# Minibinder design against a bacterial FAD synthase

The target was a bacterial FAD synthase, an enzyme that makes the cofactor FAD.

Target sequence: MPKSIVTIGAFDGVHRGHQALMREIVQRGRLLNIPTVVYTFDPPPRAYFQNAHMLSSIHEKVRRLQALGLDHCIVAKFNEKYLKQTACQFMDELQQLNPVEIVVGKDFRFGKDRSGDVTLLKECFKVRIIEPIICSNGKVISSTRIRELVSRGENRQAFSLLGWPV

Starting minibinder, 90 residues: MKRVRRVRLRNRKGTRYTFFNEDGRLYVMIKPSDDHPIYVVLSFKGMSEEKALRIVRRMAREDGDGELEEYEDELELDEEELEEEIFYGD

Co-folded model of the target and the binder:
């Protein structure tokens, strides 16, 4: 693969915080004339481990990401087989994308038994940490908060954070 | 219900390329094998369907070094059916 900018995350719902990140990544990819790649999971890890309600199907998530201008989506099936992948195997997959930059959250973990972290990524890649987006009430925009609002029937507020129909 | 054109390609390595035109949204799903945990969705913006298909055919030939099996259909699917065909179908 030619050079790329890679962001990795669950991105459930592709809420307004995710959208801000994606727009910045797309703009950077255009300036550098390189493709942008989202590495994501189906189902999201939270749904797999905790049966959390998904804010978007995988098709909706990919469609939302494409609408924001992302060039490529890599979807990992998040299951028992995937959980056996070593941190080294994950790093080898990322090398194939030839990333000039990898964008992740500060608490990102990967590989069997969460053996890989941001420190390990930095040994091989340029890594940039995602900063959370804070809404007008001072709280972080998160998929967990949006799920809570939906569960309470507070759909107007959920939509204001999500930016898409629920 | 959406009308979706689908062109399915399989190369000699067994990699499956499924090209979709979903109301003008052009993309290809690439599955290396049935049991591989990773698949790729590539978008084609700002080009004709014919140009996008030429790119996909070239990719599949270069990946698989040989002849392609190819066939095409058109589907009318609701949202749930479409997800199944894109992400969980053959």
């Amino acid at each position: 693969m030619p050079k790329s900018i890679v962001t990795i995350g669950a991105f459930d719902g592709v809420h307004r915080g995710h959208q801000a990140l994606m727009r910045e990544i797309v703009q950077r990819g255009r300036l550098l004339n390189i493709p942008t790649v989202v590495y994501t999971f189906d189902p999201p890890p939270r749904a797999y481990f905790q049966n959390a309600h998904m804010l978007s199907s995988i098709h909706e998530k990919v469609r939302r990401l494409q609408a924001l201008g992302l060039d490529h989506c890599i979807v990992a099936k998040f299951n028992e087989k995937y959980l056996k992948q070593t941190a080294c195997q994950f790093m080898d997959e990322l090398q194939q994308l030839n990333p000039v930059e990898i964008v992740v959250g500060k608490d990102f973990r990967f590989g069997k038994d969460r053996s890989g972290d941001v420190t390990l990524l930095k040994e091989c890649f340029k890594v940039r940490i995602i900063e959370p987006i804070i809404c007008s009430n001072g709280k972080v925009i998160s998929s967990t908060r949006i799920r809570e609002l939906v569960s309470r029937g507070e759909n107007r507020q959920a939509f204001s954070l999500l930016g898409w129909p629920v | 219900m959406k009308r979706v054109r689908r062109v399915r390609l399989r190369n000699r390595k067994g990699t499956r390329y499924t090209f979709f035109n979903e109301d003008g949204r052009l993309y290809v799903m690439i599955k290396p094998s049935d049991d591989h945990p990773i698949y790729v969705v590539l978008s084609f913006k700002g080009m004709s369907e014919e140009k996008a298909l030429r790119i996909v055919r070239r990719m599949a030939r270069e990946d698989g070094d040989g002849e392609l099996e190819e066939y095409e259909d058109e589907l009318e699917l609701d949202e749930e059916e479409l997800e199944e065909e894109i992400f969980y179908g053959d």

The site centred on a target helix (I58 to Q66) and a neighbouring strand (H72 to K77). The binder's fourth strand paired with that strand, while its second helix and nearby sheet residues faced the target helix. All structures and binding effects here were predicted by computation, not measured. Each candidate was built on, and compared with, the parent, meaning the best design so far.

## The target helix and the binder loop

E22L+E83R made predicted affinity fall sharply. Binder E22 had formed a hydrogen bond with target H59 and a salt bridge with R63, while binder E83 had lain against target I58 and H59, hydrogen-bonding to the I58 backbone. The candidate had no reliable docked structure, and the two substitutions could not be judged separately.

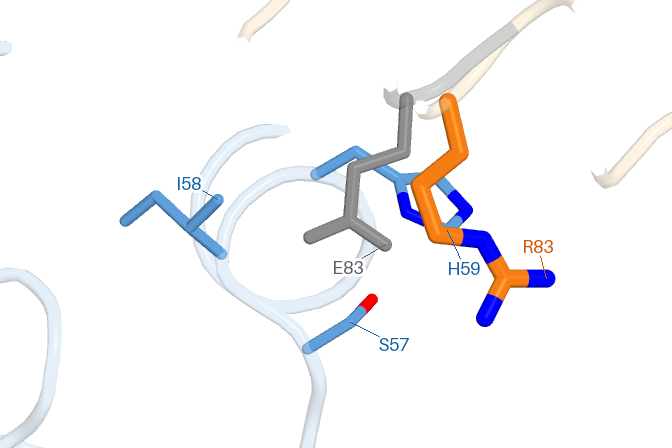
E83R beside target S57, I58 and H59, with the old side chain gray, the new one orange and target residues blue. In every panel, a dashed line is a polar contact in that particular model; a bond that most other predictions lack is treated as absent in the text.

With H36N, predicted affinity held steady. This binder loop residue only grazed target K77 as histidine and K81 as asparagine, so there was probably little side-chain contact to lose.

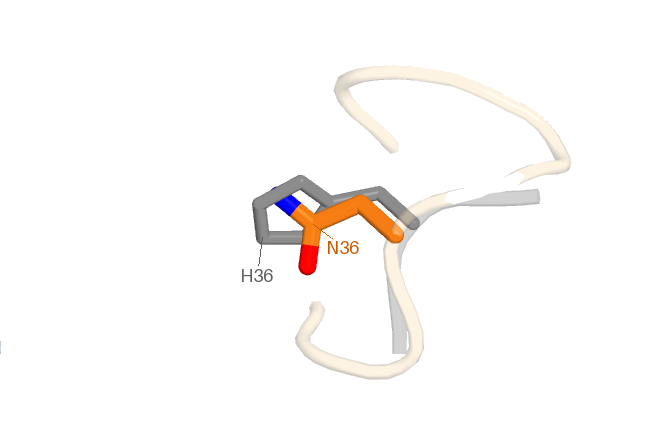
H36N, with no target residue close enough to be drawn.

E83Y+I86V was predicted to bind far more weakly. Both positions lay in the binder's second helix, where E83 had met target I58 and H59, and I86 had rested on H59. A bulky ring beside a shortened side chain may have spoiled the fit, but no dependable pose emerged to show it.

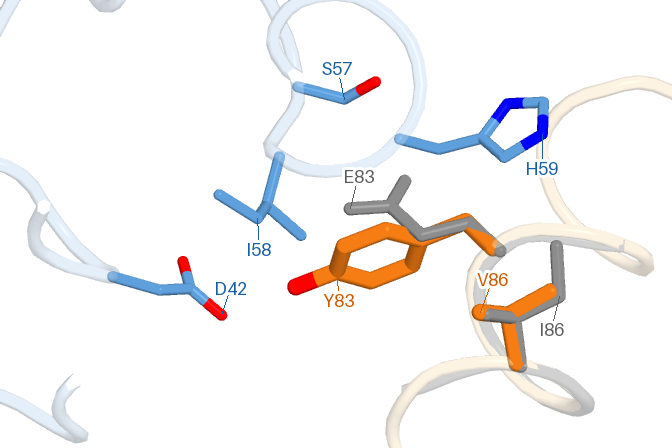
E83Y+I86V near target D42, S57, I58 and H59.

R25L left predicted affinity about the same. On the binder's third strand, leucine kept arginine's packing against target R63 but gave up its hydrogen bonds to H59 and Q66; binder S43 also stopped packing on Q66. Removing a positive charge next to target R63 may have offset those losses.

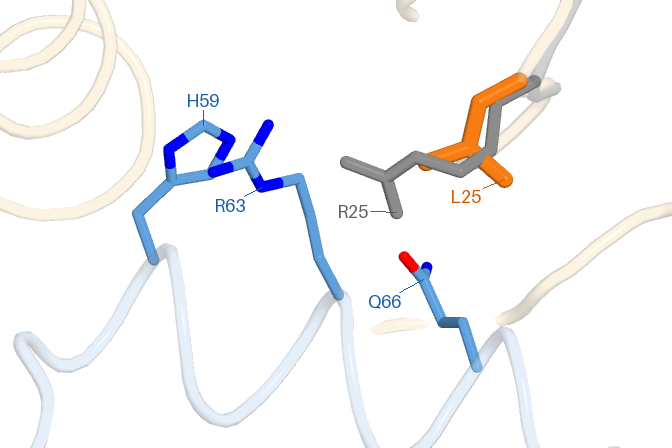
R25L among target H59, R63 and Q66.

## The paired strands

Y39W+V40R also made little difference to predicted affinity. In the binder's fourth strand, W39 kept the backbone hydrogen bond to target V75 and the contact with K77, but no longer packed on V75. Arginine at 40, like valine, only brushed target C73 and I74. The binder loop gained contacts with target K81, Y82 and E93 to no net benefit, and the parent was retained.

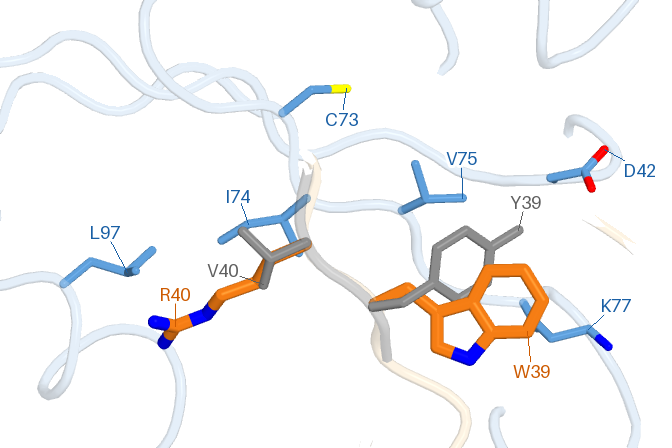
Y39W+V40R with target D42, C73, I74, V75, K77 and L97.

## Around target H59

Predicted affinity fell steeply with E22L+E83L. Leucine could replace neither binder E22's polar bonds to target H59 and R63 nor binder E83's bond to the I58 backbone. The complex could not be modelled with confidence, leaving each substitution's share unclear.

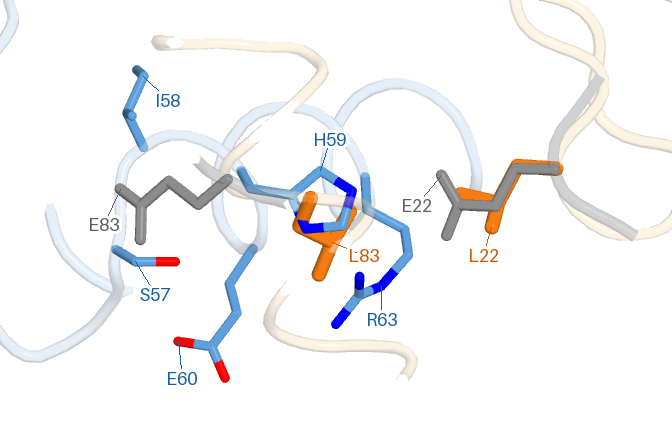
E22L+E83L, laid onto the parent's pose, near target S57, I58, H59, E60 and R63.

E83V raised predicted affinity greatly and became the new parent. Valine gave up the hydrogen bond to the target I58 backbone and made only glancing contact with S57, I58 and H59. Around it, binder E22 now packed on H59 and binder E79 hydrogen-bonded to S57, although both lost their salt bridges to R63. Binder R25 was no longer close to that like charge. A small, uncharged side chain plausibly let the helix settle better than a glutamate pressed against the target.

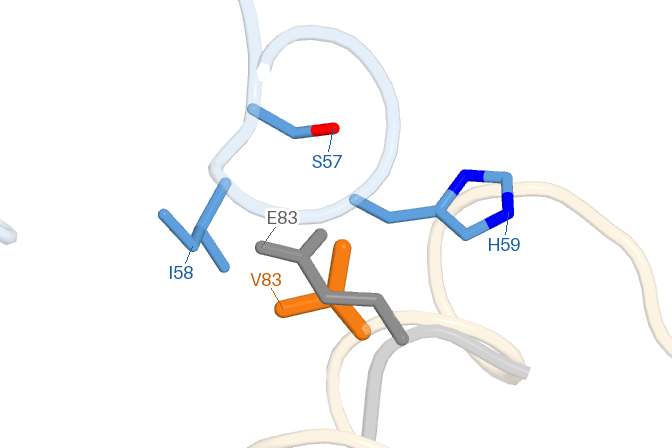
E83V next to target S57, I58 and H59.

Y88F was predicted to bind much more weakly. At the end of the binder's second helix, tyrosine had hydrogen-bonded to target D42 and packed on D42 and I58. Phenylalanine, lacking the hydroxyl, lay against H59 instead. Binder E22 lost its hold on H59 while regaining the R63 salt bridge. The hydroxyl therefore seemed to help fix the helix in place.

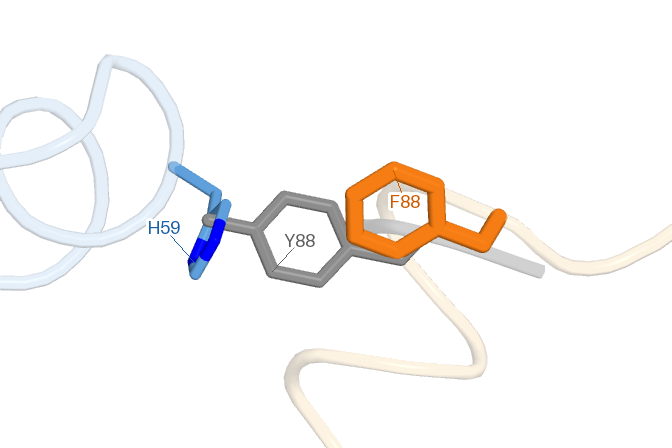
Y88F with target H59, the old binder laid onto the new pose.

E22L on its own caused a large fall in predicted affinity. The glutamate, on the binder's second strand, had both hydrogen-bonded to and packed on target H59, and without it no credible pose was found. Nonpolar bulk was evidently no substitute for the carboxylate, which may also explain the earlier candidates containing E22L.

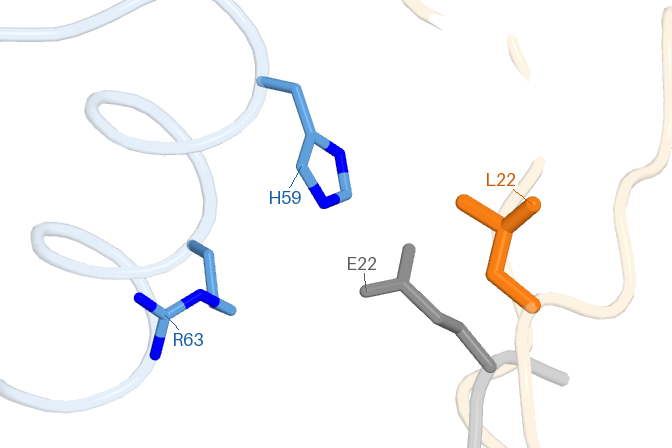
E22L facing target H59 and R63.

## The fourth strand and second helix

Predicted affinity rose with L42F+L82M, and both substitutions were carried forward. Binder L42 had packed only on target H72. F42 reached V62, L65, Q66, L70, D71, H72 and C73, and made a backbone hydrogen bond with D71. Further along, the strand pairing shifted: binder I38 bonded to the target V75 backbone and binder P37 lost its bond to K77. Binder M82 lay on target H59 as leucine had. The ring's fit between target helix and strand was the likelier source of the gain, though neither substitution was tested alone.

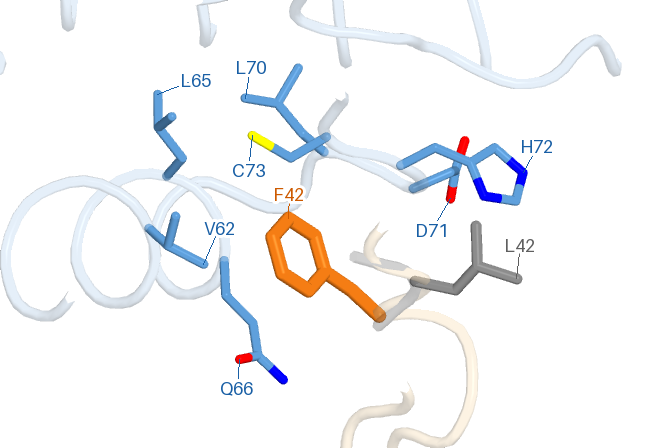
L42F amid target V62, L65, Q66, L70, D71, H72 and C73.

F87I+Y88E sent predicted affinity far down. Binder F87 had covered target I58, H59 and V62, while binder Y88 had bonded to target D42 and, in this parent, touched K77. No trustworthy pose remained. Removing both rings probably cost packing, and a glutamate could have repelled D42.

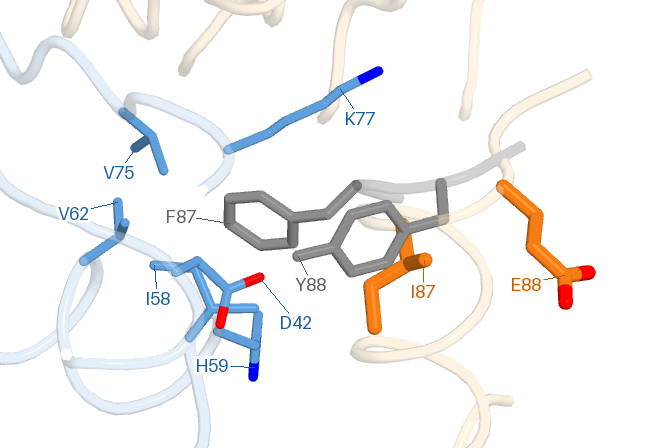
F87I+Y88E with target D42, I58, H59, V62, V75 and K77.

I38M+M82I was predicted to bind more weakly. Binder M38 packed on target I74 and E93, and the backbone bond to V75 passed from binder position 38 to 39. Binder I82 still touched target H59, but binder R25 stopped packing on Q66 and L26 lost its backbone bond there. These changes did not reveal which substitution was responsible.

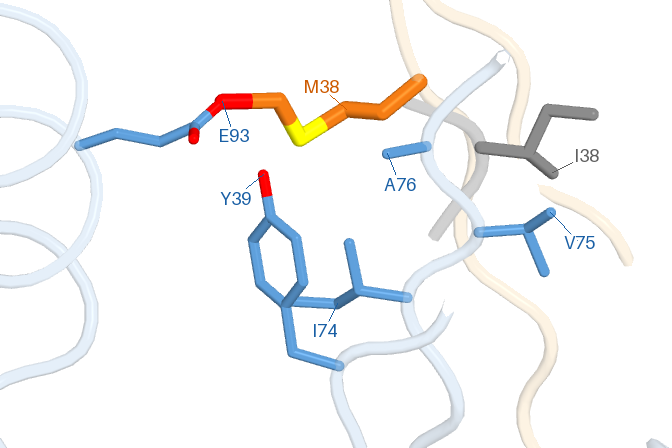
I38M near target Y39, I74, V75, A76 and E93.

E22L+M82L brought a steep fall in predicted affinity, with no convincing pose. Both binder positions had contacted target H59. Leucine at 82 had been tolerated in earlier parents, so the loss of E22's hydrogen bond was the likelier cause.

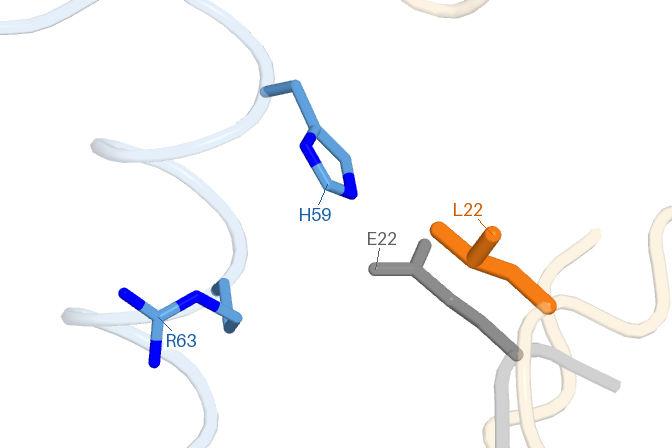
E22L alongside target H59 and R63.

## Near target Q66 and the strand edge

Y27L+P37Q was predicted to bind far more weakly. Binder position 27 scarcely reached target Q66 with either side chain. In the binder loop, P37 had packed on target I74 and A76; glutamine kept the A76 contact and added hydrogen bonds to target Y39 and E93. Binder R25 stopped packing on Q66, and binder D35 on K81. Losing proline's rigidity may have outweighed the new bonds, although Y27L could also have contributed.

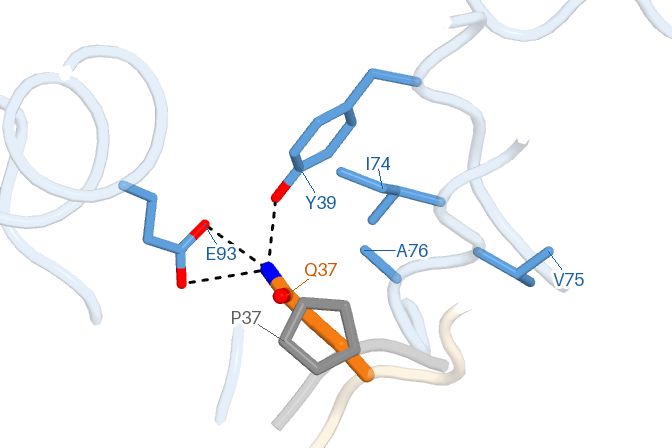
P37Q with target Y39, I74, V75, A76 and E93.

With L26V, predicted affinity fell a long way. The backbone of binder L26, on the third strand, had hydrogen-bonded to target Q66, whereas V26 hardly met it. Other contacts were reshuffled, with binder Y27 bonding to target H59 and binder V83 leaving I58. The branched valine may have disturbed the binder's own packing, but the contacts did not explain so large a fall.

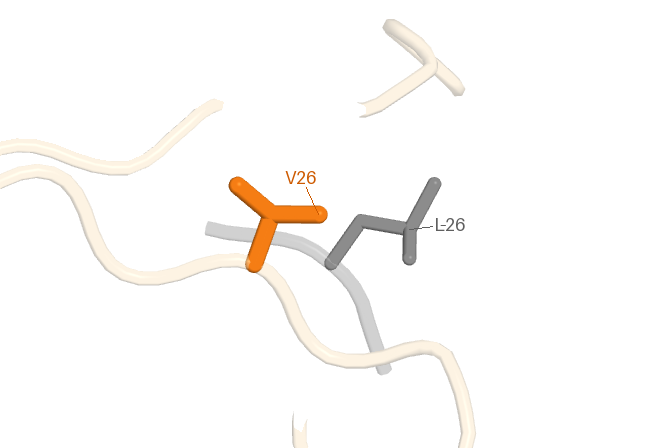
L26V, with no target residue near enough to be shown.

I38T+S43F was predicted to bind more tightly, and both substitutions were kept. Binder S43 had only skimmed target D71 and H72. F43 packed on V62, Q66, L70, D71 and H72 and took over the backbone bond to D71, leaving binder F42 on H72. Binder T38 lay against target I74, V75 and A76, with binder Y39 now making the V75 backbone bond, and the loop regained backbone bonds to target K77 and K81. The pair seemed to combine the original strand register with a ring between target helix and strand, though their separate contributions were unknown.

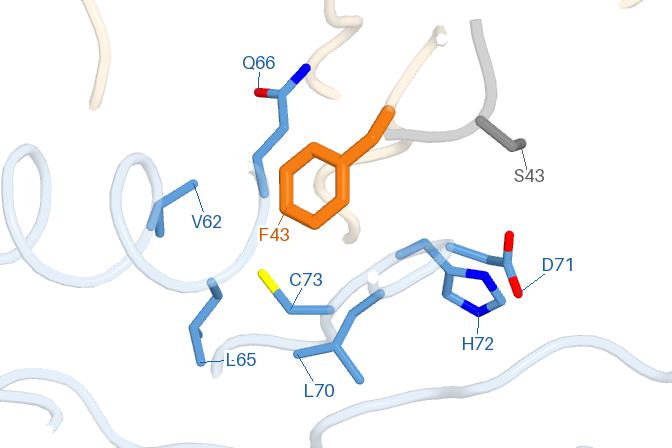
S43F with target V62, L65, Q66, L70, D71, H72 and C73, the old binder laid onto the new pose.

## The complete interface

That last candidate, I38T+L42F+S43F+L82M+E83V relative to the start, was the best overall. It had a confidently modelled interface and was predicted to bind far more tightly than the starting design.

Final sequence: MKRVRRVRLRNRKGTRYTFFNEDGRLYVMIKPSDDHPTYVVFFFKGMSEEKALRIVRRMAREDGDGELEEYEDELELDEEEMVEEIFYGD

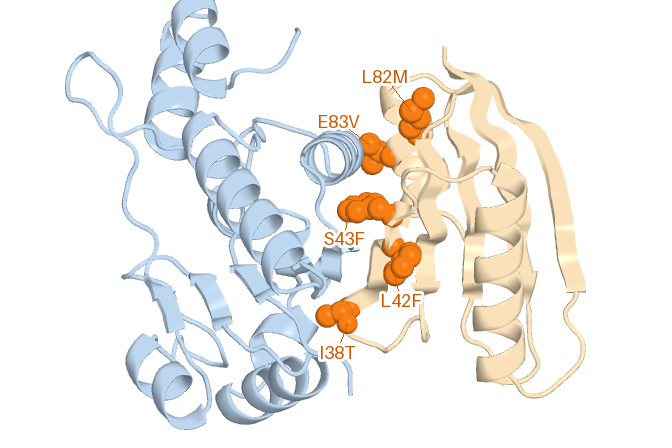
The final complex, with the target pale blue, the binder pale orange and side chains that differ from the start as orange spheres.

The predictions favored a binder strand paired with the target backbone from D71 to K77, carrying an aromatic ring at binder position 42 or 43 that reached target V62, Q66 and L70. Around target H59 they favored glutamate at binder 22, a small nonpolar residue at 83, and nonpolar cover from 82 and 87. Tyrosine at binder 88 supplied a hydroxyl for target D42, and leucine at 26 accompanied a backbone bond to target Q66.

Binder positions 25, 36, 39 and 40 tolerated the substitutions tried, and salt bridges to target R63 appeared dispensable. The predictions argued against E22L, Y88F and L26V and, less certainly because they changed only in pairs, against replacing binder P37 or F87.